The target is a UspA domain-containing protein from Eucestoda (tapeworms), or one domain of it: MNLRSGIATSGKRQILLAVDGSENAKFAFRWYLEWSRRPDDGVLFFHVFEPPSLPAITLTNPSSIPIEEWSKILKARVDSVNRLQDDYIAEGRAVGLNCEFLSQPSEKIGDAIVEQAEKVGAHLIIMGTRGLGPIRRTLLGSVSDYVIHEASVPVTVVPKV

The starting design is a 63-residue minibinder: MSNRSLIMFFMPVPPDATDEEIIKLAKEQMQKQINDGYEITEVEAERLGNKAIATGYIKPKEQ

Co-folded model of the target and the binder:
């Protein structure tokens, strides 16, 4: 039984599409819609963010952290993630895509992507990157490089051109 | 509008696959990951340990 496929699993192919606020991620999503999309695909937009950090001046005295400033940092992060979710979900649903959005805090972004892909039974991971040519591995970035080496499923890396 | 798109693809490969087998496997896998109305052409692939990096172009199938 595939218990790890509780999200958008009714399609023939399950895609994990790693997203953030960058133009690279948006380009990869639109590339998927134009060139890769198949009928009955299930797409999980997956966003990993670093846990909110304290202002640098408070790291030396944690007991003095102003509650109001911490609340503003947390709210800004939640608002940012919500806007990202709304943007991707709205665009996907406008074109009839079977899609869901999940976000997760983690300092190990590549690990989180690989683990989530395994958890949902993804058949393909799609990631954006800043590319300068067809095969320029030095421009993949550390997260993409980690994912292509550690994933047990195929990975498509889409360079923004 | 471009009539084709580059695809970069990374996949596991058998440890004893030959270069010719890797190119064939990559083309087959890339074809599965694109829209049915398109085909993969100009496939190049090379081994990176237990993985392969492949590139190709997606273009509409001939009518």
């Amino acid at each position: 039984m595939n218990l790890r496929s509780g999200i958008a699993t009714s399609g023939k192919r399950q895609i994990l599409l790693a997203v953030d606020g960058s133009e690279n991620a948006k380009f990869a999503f639109r590339w998927y819609l134009e060139w890769s999309r198949r009928p009955d695909d299930g797409v999980l937009f997956f966003h990993v963010f670093e846990p909110p950090s304290l202002p640098a001046i408070t790291l030396t005295n944690p007991s003095s952290i102003p509650i109001e400033e911490w609340s503003k940092i947390l709210k800004a992060r939640v608002d940012s993630v919500n806007r990202l979710q709304d943007d991707y979900i709205a665009e996907g649903r406008a074109v009839g895509l079977n899609c869901e959005f999940l976000s997760q805090p983690s300092e190990k972004i590549g690990d989180a992507i690989v683990e989530q892909a395994e958890k949902v039974g993804a058949h393909l991971i799609i990631m954006g990157t800043r590319g300068l040519g067809p095969i320029r591995r030095t421009l993949l970035g550390s997260v993409s490089d980690y994912v292509i080496h550690e994933a047990s499923v195929p990975v498509t890396v889409v360079p923004k051109v | 509008m471009s009539n084709r798109s580059l695809i970069m693809f990374f996949m596991p490969v058998p440890p004893d696959a030959t270069d010719e087998e890797i190119i064939k496997l990559a083309k087959e896998q890339m074809q599965k990951q694109i829209n049915d109305g398109y085909e993969i052409t100009e496939v190049e692939a090379e081994r990176l340990g237990n993985k392969a990096i492949a590139t190709g172009y997606i273009k509409p199938k001939e009518q």

The site includes a target strand carrying Val155 and Val157, a helix bearing Trp31 and Trp35, and loops with Arg13 and Arg38. The binder's first strand pairs with the target strand, while the end of its helix and the following loop meet the arginines. All structures and effects here are predicted, and none is measured. Each design mutates the baseline, the best binder so far, and is compared with it.

Q: Is binding impaired by p.Gln33Tyr with p.Glu46Asp?

A: Yes, predicted binding is severely impaired. Gln33, on the binder's helix, hydrogen-bonds to target Arg13, and Glu46, on its third strand, forms a salt bridge with target Arg137. A bulky ring and a shorter acid may disrupt these links, but the mutant cannot be placed reliably.

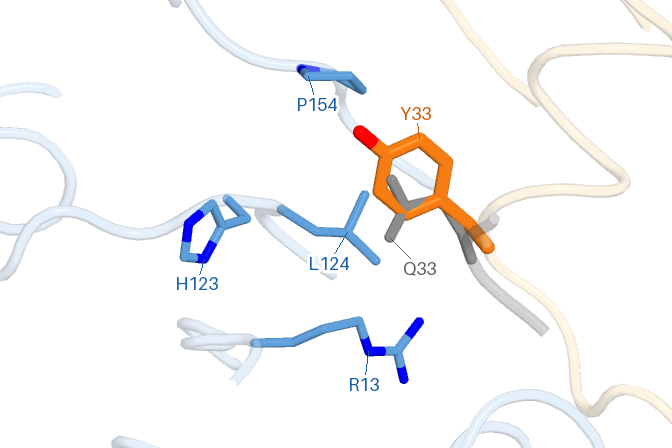
The p.Gln33Tyr mutation, old side chain gray and new orange, with target Arg13, His123, Leu124 and Pro154 in blue. In every panel, a dashed line is a polar contact in that particular model; the description keeps to bonds found in a majority of the models.

Q: How does binding shift, if at all, with p.Ser5Glu, p.Pro12Thr and p.Gln33Asn?

A: It shifts far downward in the prediction, leaving no dependable arrangement. In the baseline's first strand, Ser5 hydrogen-bonds to target Trp31 and Pro12 grazes target Ser152. Glutamate may suit the tryptophan poorly, and the shorter Asn33 may not reach target Arg13.

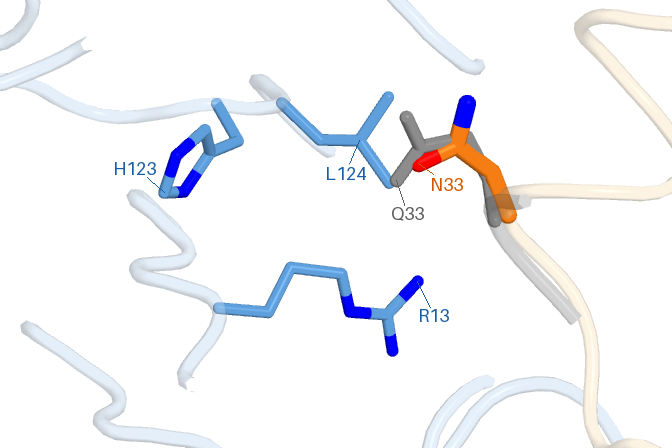
The p.Gln33Asn mutation beside target Arg13, His123 and Leu124.

Q: How does the design with p.Arg4Val, p.Lys32Glu and p.Ile58Leu bind compared with the baseline?

A: It is predicted to bind far more weakly, and its placement is uncertain. Beforehand, binder Arg4 only brushes target Trp35, and Lys32 bonds to target Arg38 through its backbone. Ile58, on the fourth strand, rests against both target tryptophans, where leucine's different branching may fit less well.

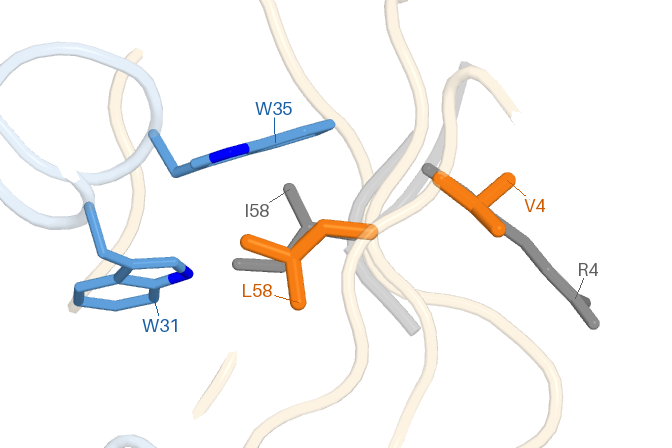
The p.Ile58Leu and p.Arg4Val mutations with target Trp31 and Trp35.

Q: Do p.Ile34Arg, p.Tyr38Phe and p.Glu46Leu weaken the interaction?

A: Yes, they weaken the modelled interaction, and the new contacts are unclear. Binder Ile34 bonds through its backbone to target Arg38, so an arginine there may be repelled. Binder Tyr38, which lies against target Trp35, loses its hydroxyl, and Leu46 cannot form a salt bridge.

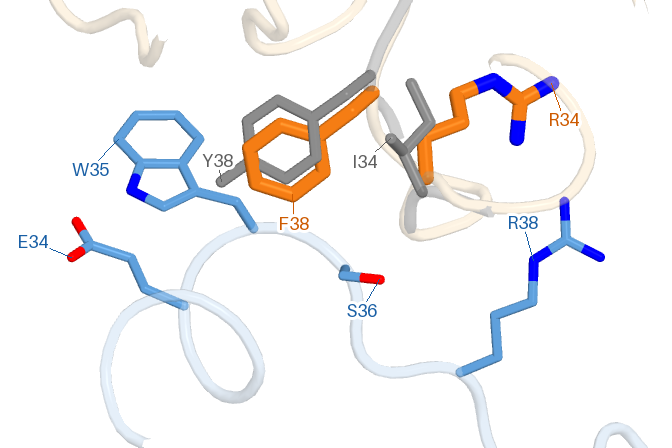
The p.Ile34Arg and p.Tyr38Phe mutations with target Glu34, Trp35, Ser36 and Arg38.

Q: Is binding impaired by p.Phe10Glu with p.Ile58Val?

A: Yes, it is predicted to be greatly impaired, with no trustworthy complex. Phe10, on the binder's pairing strand, covers target Ile148 and Val157, where burying a charge is probably costly. Valine also offers the target tryptophans less surface than Ile58 does.

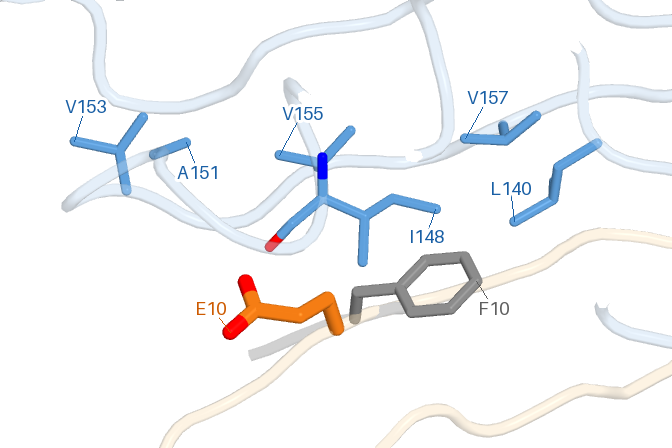
The p.Phe10Glu mutation among target Leu140, Ile148, Val155 and Val157.

Q: Can you tell me how binding shifts, if at all, with p.Met8Ile and p.Asp36Glu?

A: Predicted binding shifts upward, and both mutations enter the baseline. Binder Ile8 keeps methionine's backbone bond to target Val157 and its contact with target Pro159, while Glu36 keeps the loop's salt bridge to target Arg38. Binder Lys51 stops touching target His149. These contacts do not explain the gain, though isoleucine's preference for strands may help.

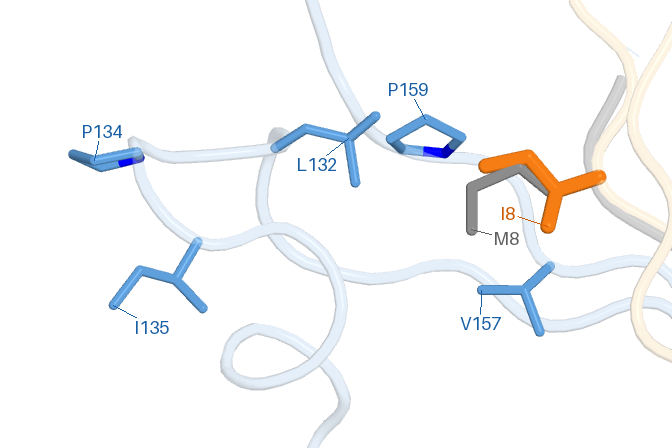
The p.Met8Ile mutation near target Leu132, Ile135, Val157 and Pro159.

Q: How does the design with p.Arg4Phe and p.Phe9Met compare with the baseline?

A: It is expected to bind far more weakly. Binder position 4 still skims target Trp35, and Met9 meets target Pro154 as Phe9 does. New contacts appear elsewhere, but binder Lys32 loses its bond to target Arg38, and Gln33 its side-chain bond to target Arg13. Those losses, or the missing ring against proline, may be responsible.

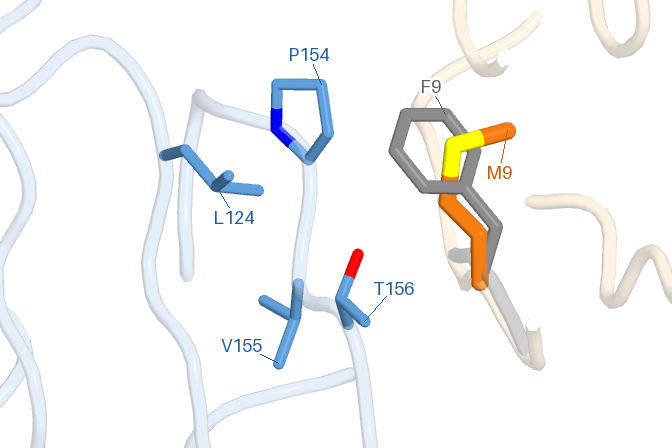
The p.Phe9Met mutation with target Leu124, Pro154, Val155 and Thr156.

Q: Do p.Ser5Val, p.Ile8Lys and p.Glu36Asp weaken the interaction?

A: Yes, the computed interaction weakens sharply, and the binder's position is unresolved. Valine lacks the hydroxyl that bonds to target Trp31, and lysine brings charge beside nonpolar target Pro159. Binder Asp36 seems less suspect, since it reaches target Arg38 in the starting design.

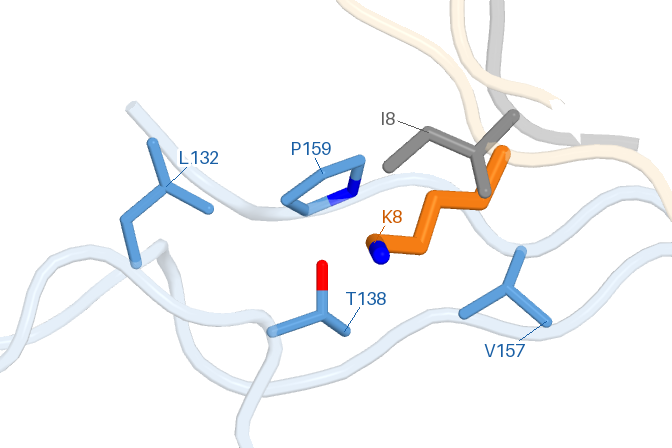
The p.Ile8Lys mutation near target Leu132, Thr138, Val157 and Pro159.

Q: Is binding impaired by p.Asn35Ala with p.Asn50Asp?

A: Not at all; predicted binding is enhanced, and both loop mutations are carried forward. Binder Ala35 gives up asparagine's hydrogen bond to the backbone of target Arg37, but keeps backbone bonds with target Trp35 and Ser36 and now nestles against that serine. The snug fit may help, even though binder Glu36 loses its salt bridge. Position 50 has no lasting target contact either way, but could contribute indirectly.

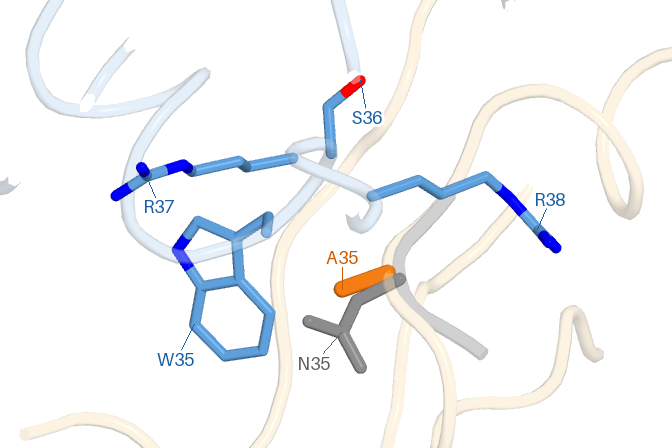
The p.Asn35Ala mutation beside target Trp35, Ser36, Arg37 and Arg38.

Q: How does binding shift, if at all, with p.Ile8Phe and p.Phe9Tyr?

A: It shifts steeply downward in the model. Binder Phe8 keeps the strand pairing and adds packing against target Ile135, Leu139 and Val157, while Tyr9 stays on target Pro154. The contacts leave the drop unexplained: touching more of the target need not make a better design.

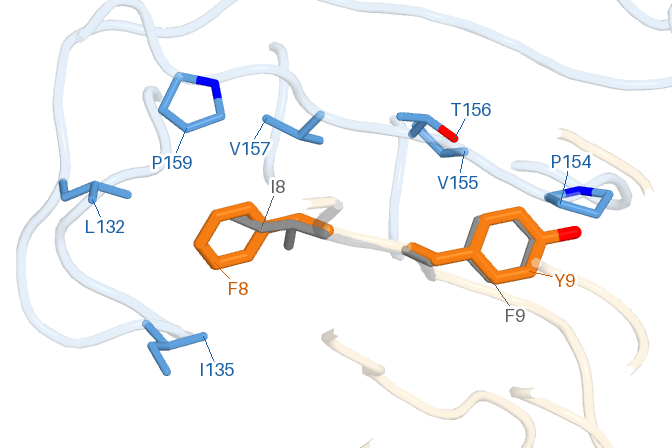
The p.Ile8Phe and p.Phe9Tyr mutations with target Ile135, Pro154, Val157 and Pro159.

Q: How does the design with p.Phe10Tyr, p.Ala35Gly and p.Glu36Asp bind compared with the baseline?

A: It is predicted to bind much more weakly. Binder Tyr10 retains phenylalanine's contacts, and Asp36 trades contact with target Pro39 for a salt bridge to target Arg38. Gly35 loses both packing and backbone bonding with target Ser36, so a looser binder loop is a plausible cause.

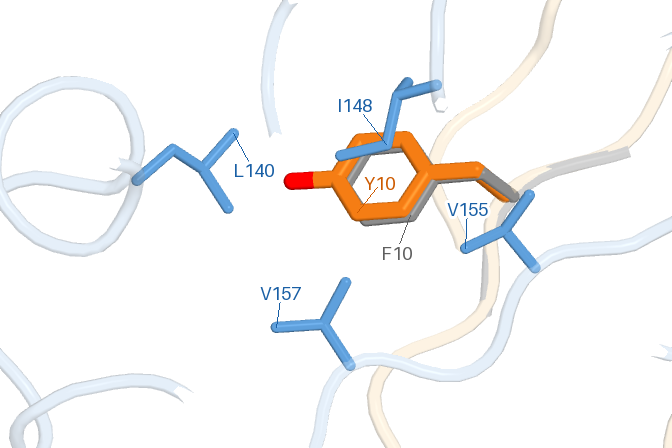
The p.Phe10Tyr mutation among target Leu140, Ile148, Val155 and Val157.

Q: Do p.Gln33Leu and p.Ile58Trp weaken the interaction?

A: Yes, they greatly weaken the predicted interaction, and no convincing complex emerges. Leucine cannot replace glutamine's side-chain hydrogen bond to target Arg13, and tryptophan may be too large for isoleucine's place against target Trp31 and Trp35.

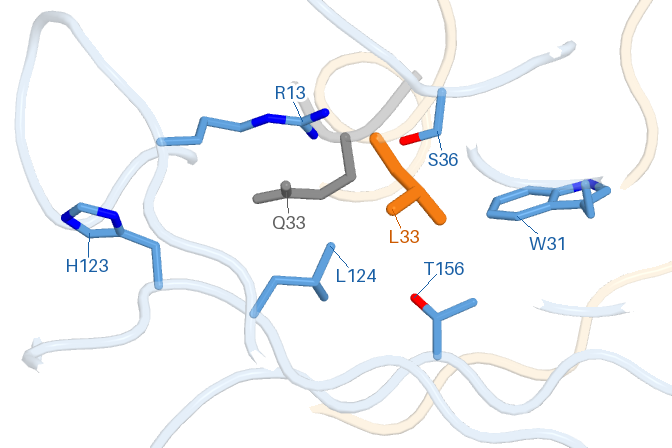
The p.Gln33Leu mutation near target Arg13, Ser36, His123 and Leu124.

Q: Is binding impaired by p.Leu6Pro, p.Ile7Met and p.Phe10Tyr?

A: Not at all; modelled binding is enhanced, and this becomes the baseline. Along the binder's first strand, position 6 remains marginal, Met7 takes over the contact with target Trp31, and Tyr10 still covers target Ile148 and Val157 while pairing with target Val155. Such similar contacts offer no clear reason for the gain. Tyrosine is tolerated here, which suggests that its earlier setback owes more to the accompanying mutations.

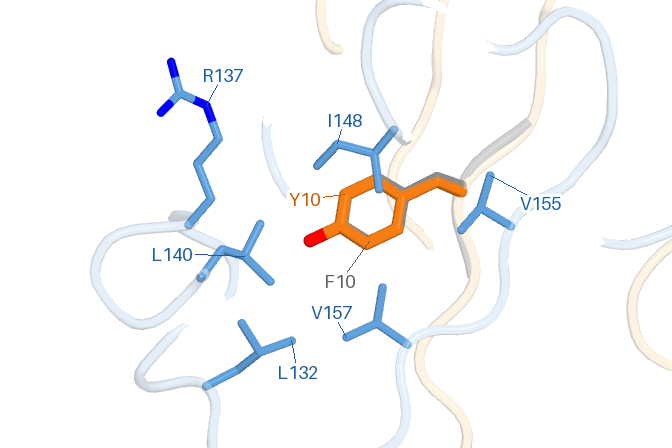
The p.Phe10Tyr mutation with target Arg137, Leu140, Ile148, Val155 and Val157.

Q: Can you tell me how binding shifts, if at all, with p.Ser5Thr and p.Phe9Leu?

A: Predicted binding shifts far downward. Binder Thr5 preserves the hydrogen bond to target Trp31, but Leu9 only grazes target Pro154, where phenylalanine sits firmly. Despite gains elsewhere, binder Met11 and Pro12 lose their packing against target Pro154 and Ser152, and Gln33 loses its side-chain bond to target Arg13. The ring may help seat this whole region.

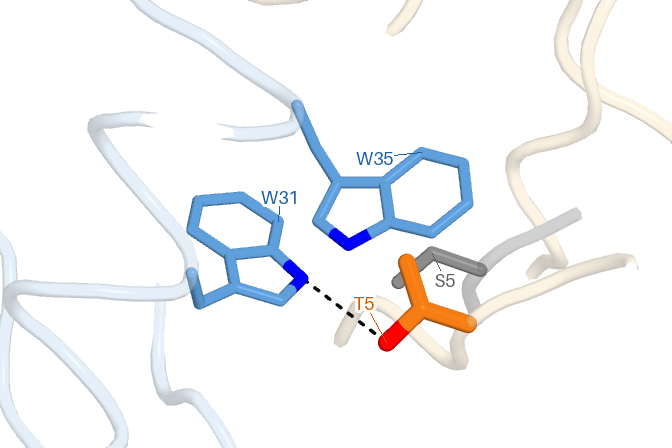
The p.Ser5Thr mutation beside target Trp31 and Trp35.

Q: How does the design with p.Ile23Val and p.Glu42Asp compare with the baseline?

A: It is expected to bind about as the baseline does, and is not kept. Neither binder position, 23 in the helix or 42 in a loop, has a persistent target contact before or after, which probably explains the tolerance.

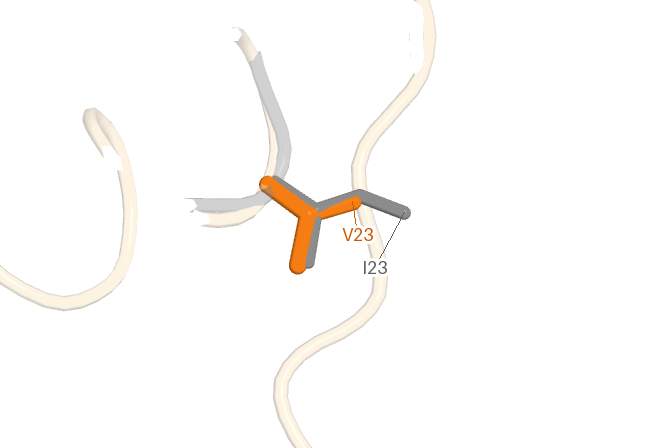
The p.Ile23Val mutation, with no target residue near enough to draw.

Q: Do p.Arg4Glu, p.Ile23Val and p.Lys32Leu weaken the interaction?

A: No, the computed interaction is essentially unaffected, and the baseline stays. Binder position 4 still only brushes target Trp35, and position 23 remains off the interface. Where Lys32 lightly touches target Arg13 and Arg38, Leu32 bonds to the latter through its backbone, which needs no particular side chain.

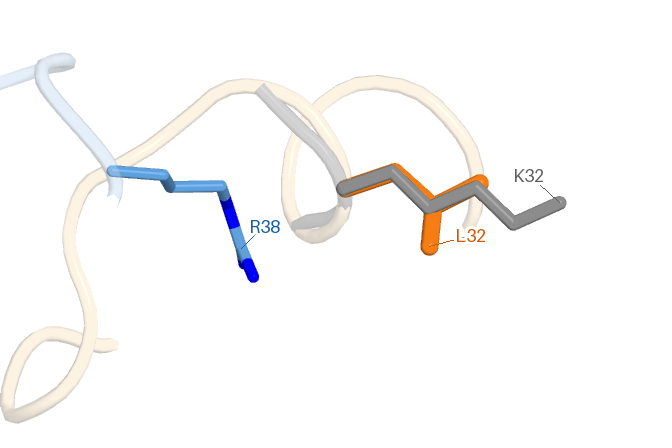
The p.Lys32Leu mutation beside target Arg38.

Q: Is binding impaired by p.Arg4Phe, p.Met11Phe and p.Ile58Ala?

A: Yes, predicted binding is heavily impaired, and the new contacts cannot be trusted. Binder Arg4 is peripheral, but Met11 lies against target Pro154, where a rigid ring may crowd. Alanine is probably too small to replace Ile58 against the target tryptophans.

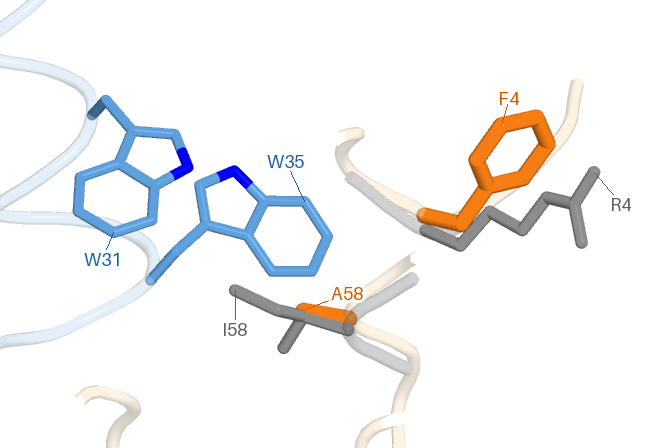
The p.Ile58Ala and p.Arg4Phe mutations with target Trp31 and Trp35.

Q: Which design is best overall?

A: It carries p.Leu6Pro, p.Ile7Met, p.Met8Ile, p.Phe10Tyr, p.Asn35Ala, p.Asp36Glu and p.Asn50Asp. Its interface is modelled with confidence, and it is predicted to bind far better than the start. Its sequence is: MSNRSPMIFYMPVPPDATDEEIIKLAKEQMQKQIAEGYEITEVEAERLGDKAIATGYIKPKEQ

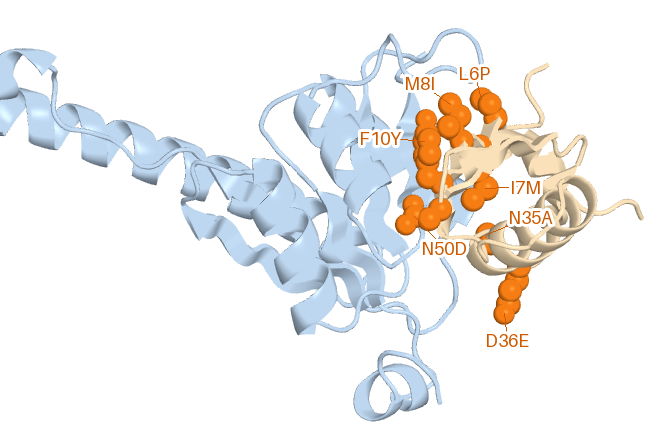
The whole final complex, target pale blue and binder pale orange, with side chains that differ from the start as orange spheres.

Q: What does this target want from a binder?

A: The predictions favor a binder strand that pairs with target Val155 and Val157 and presents largely nonpolar side chains: Met7 against target Trp31, Ile8 against target Pro159, Phe9 and Met11 against target Pro154, and tyrosine or phenylalanine at 10 over target Ile148. Around the target tryptophans, they favor binder Ser5 for its hydroxyl, and aromatic Tyr38 and branched Ile58 for packing. They also favor binder Gln33 hydrogen-bonding to target Arg13, followed by a loop that bonds through its backbone and carries a small alanine at 35.

Because mutations come in groups, each preference is an inference. The predictions argue against charge at binder positions 8 and 10, glycine at 35, enlarging 8 and 9 together, and replacing Ser5, Phe9, Gln33 or Ile58, since every design that does so fares far worse, even with a similar side chain.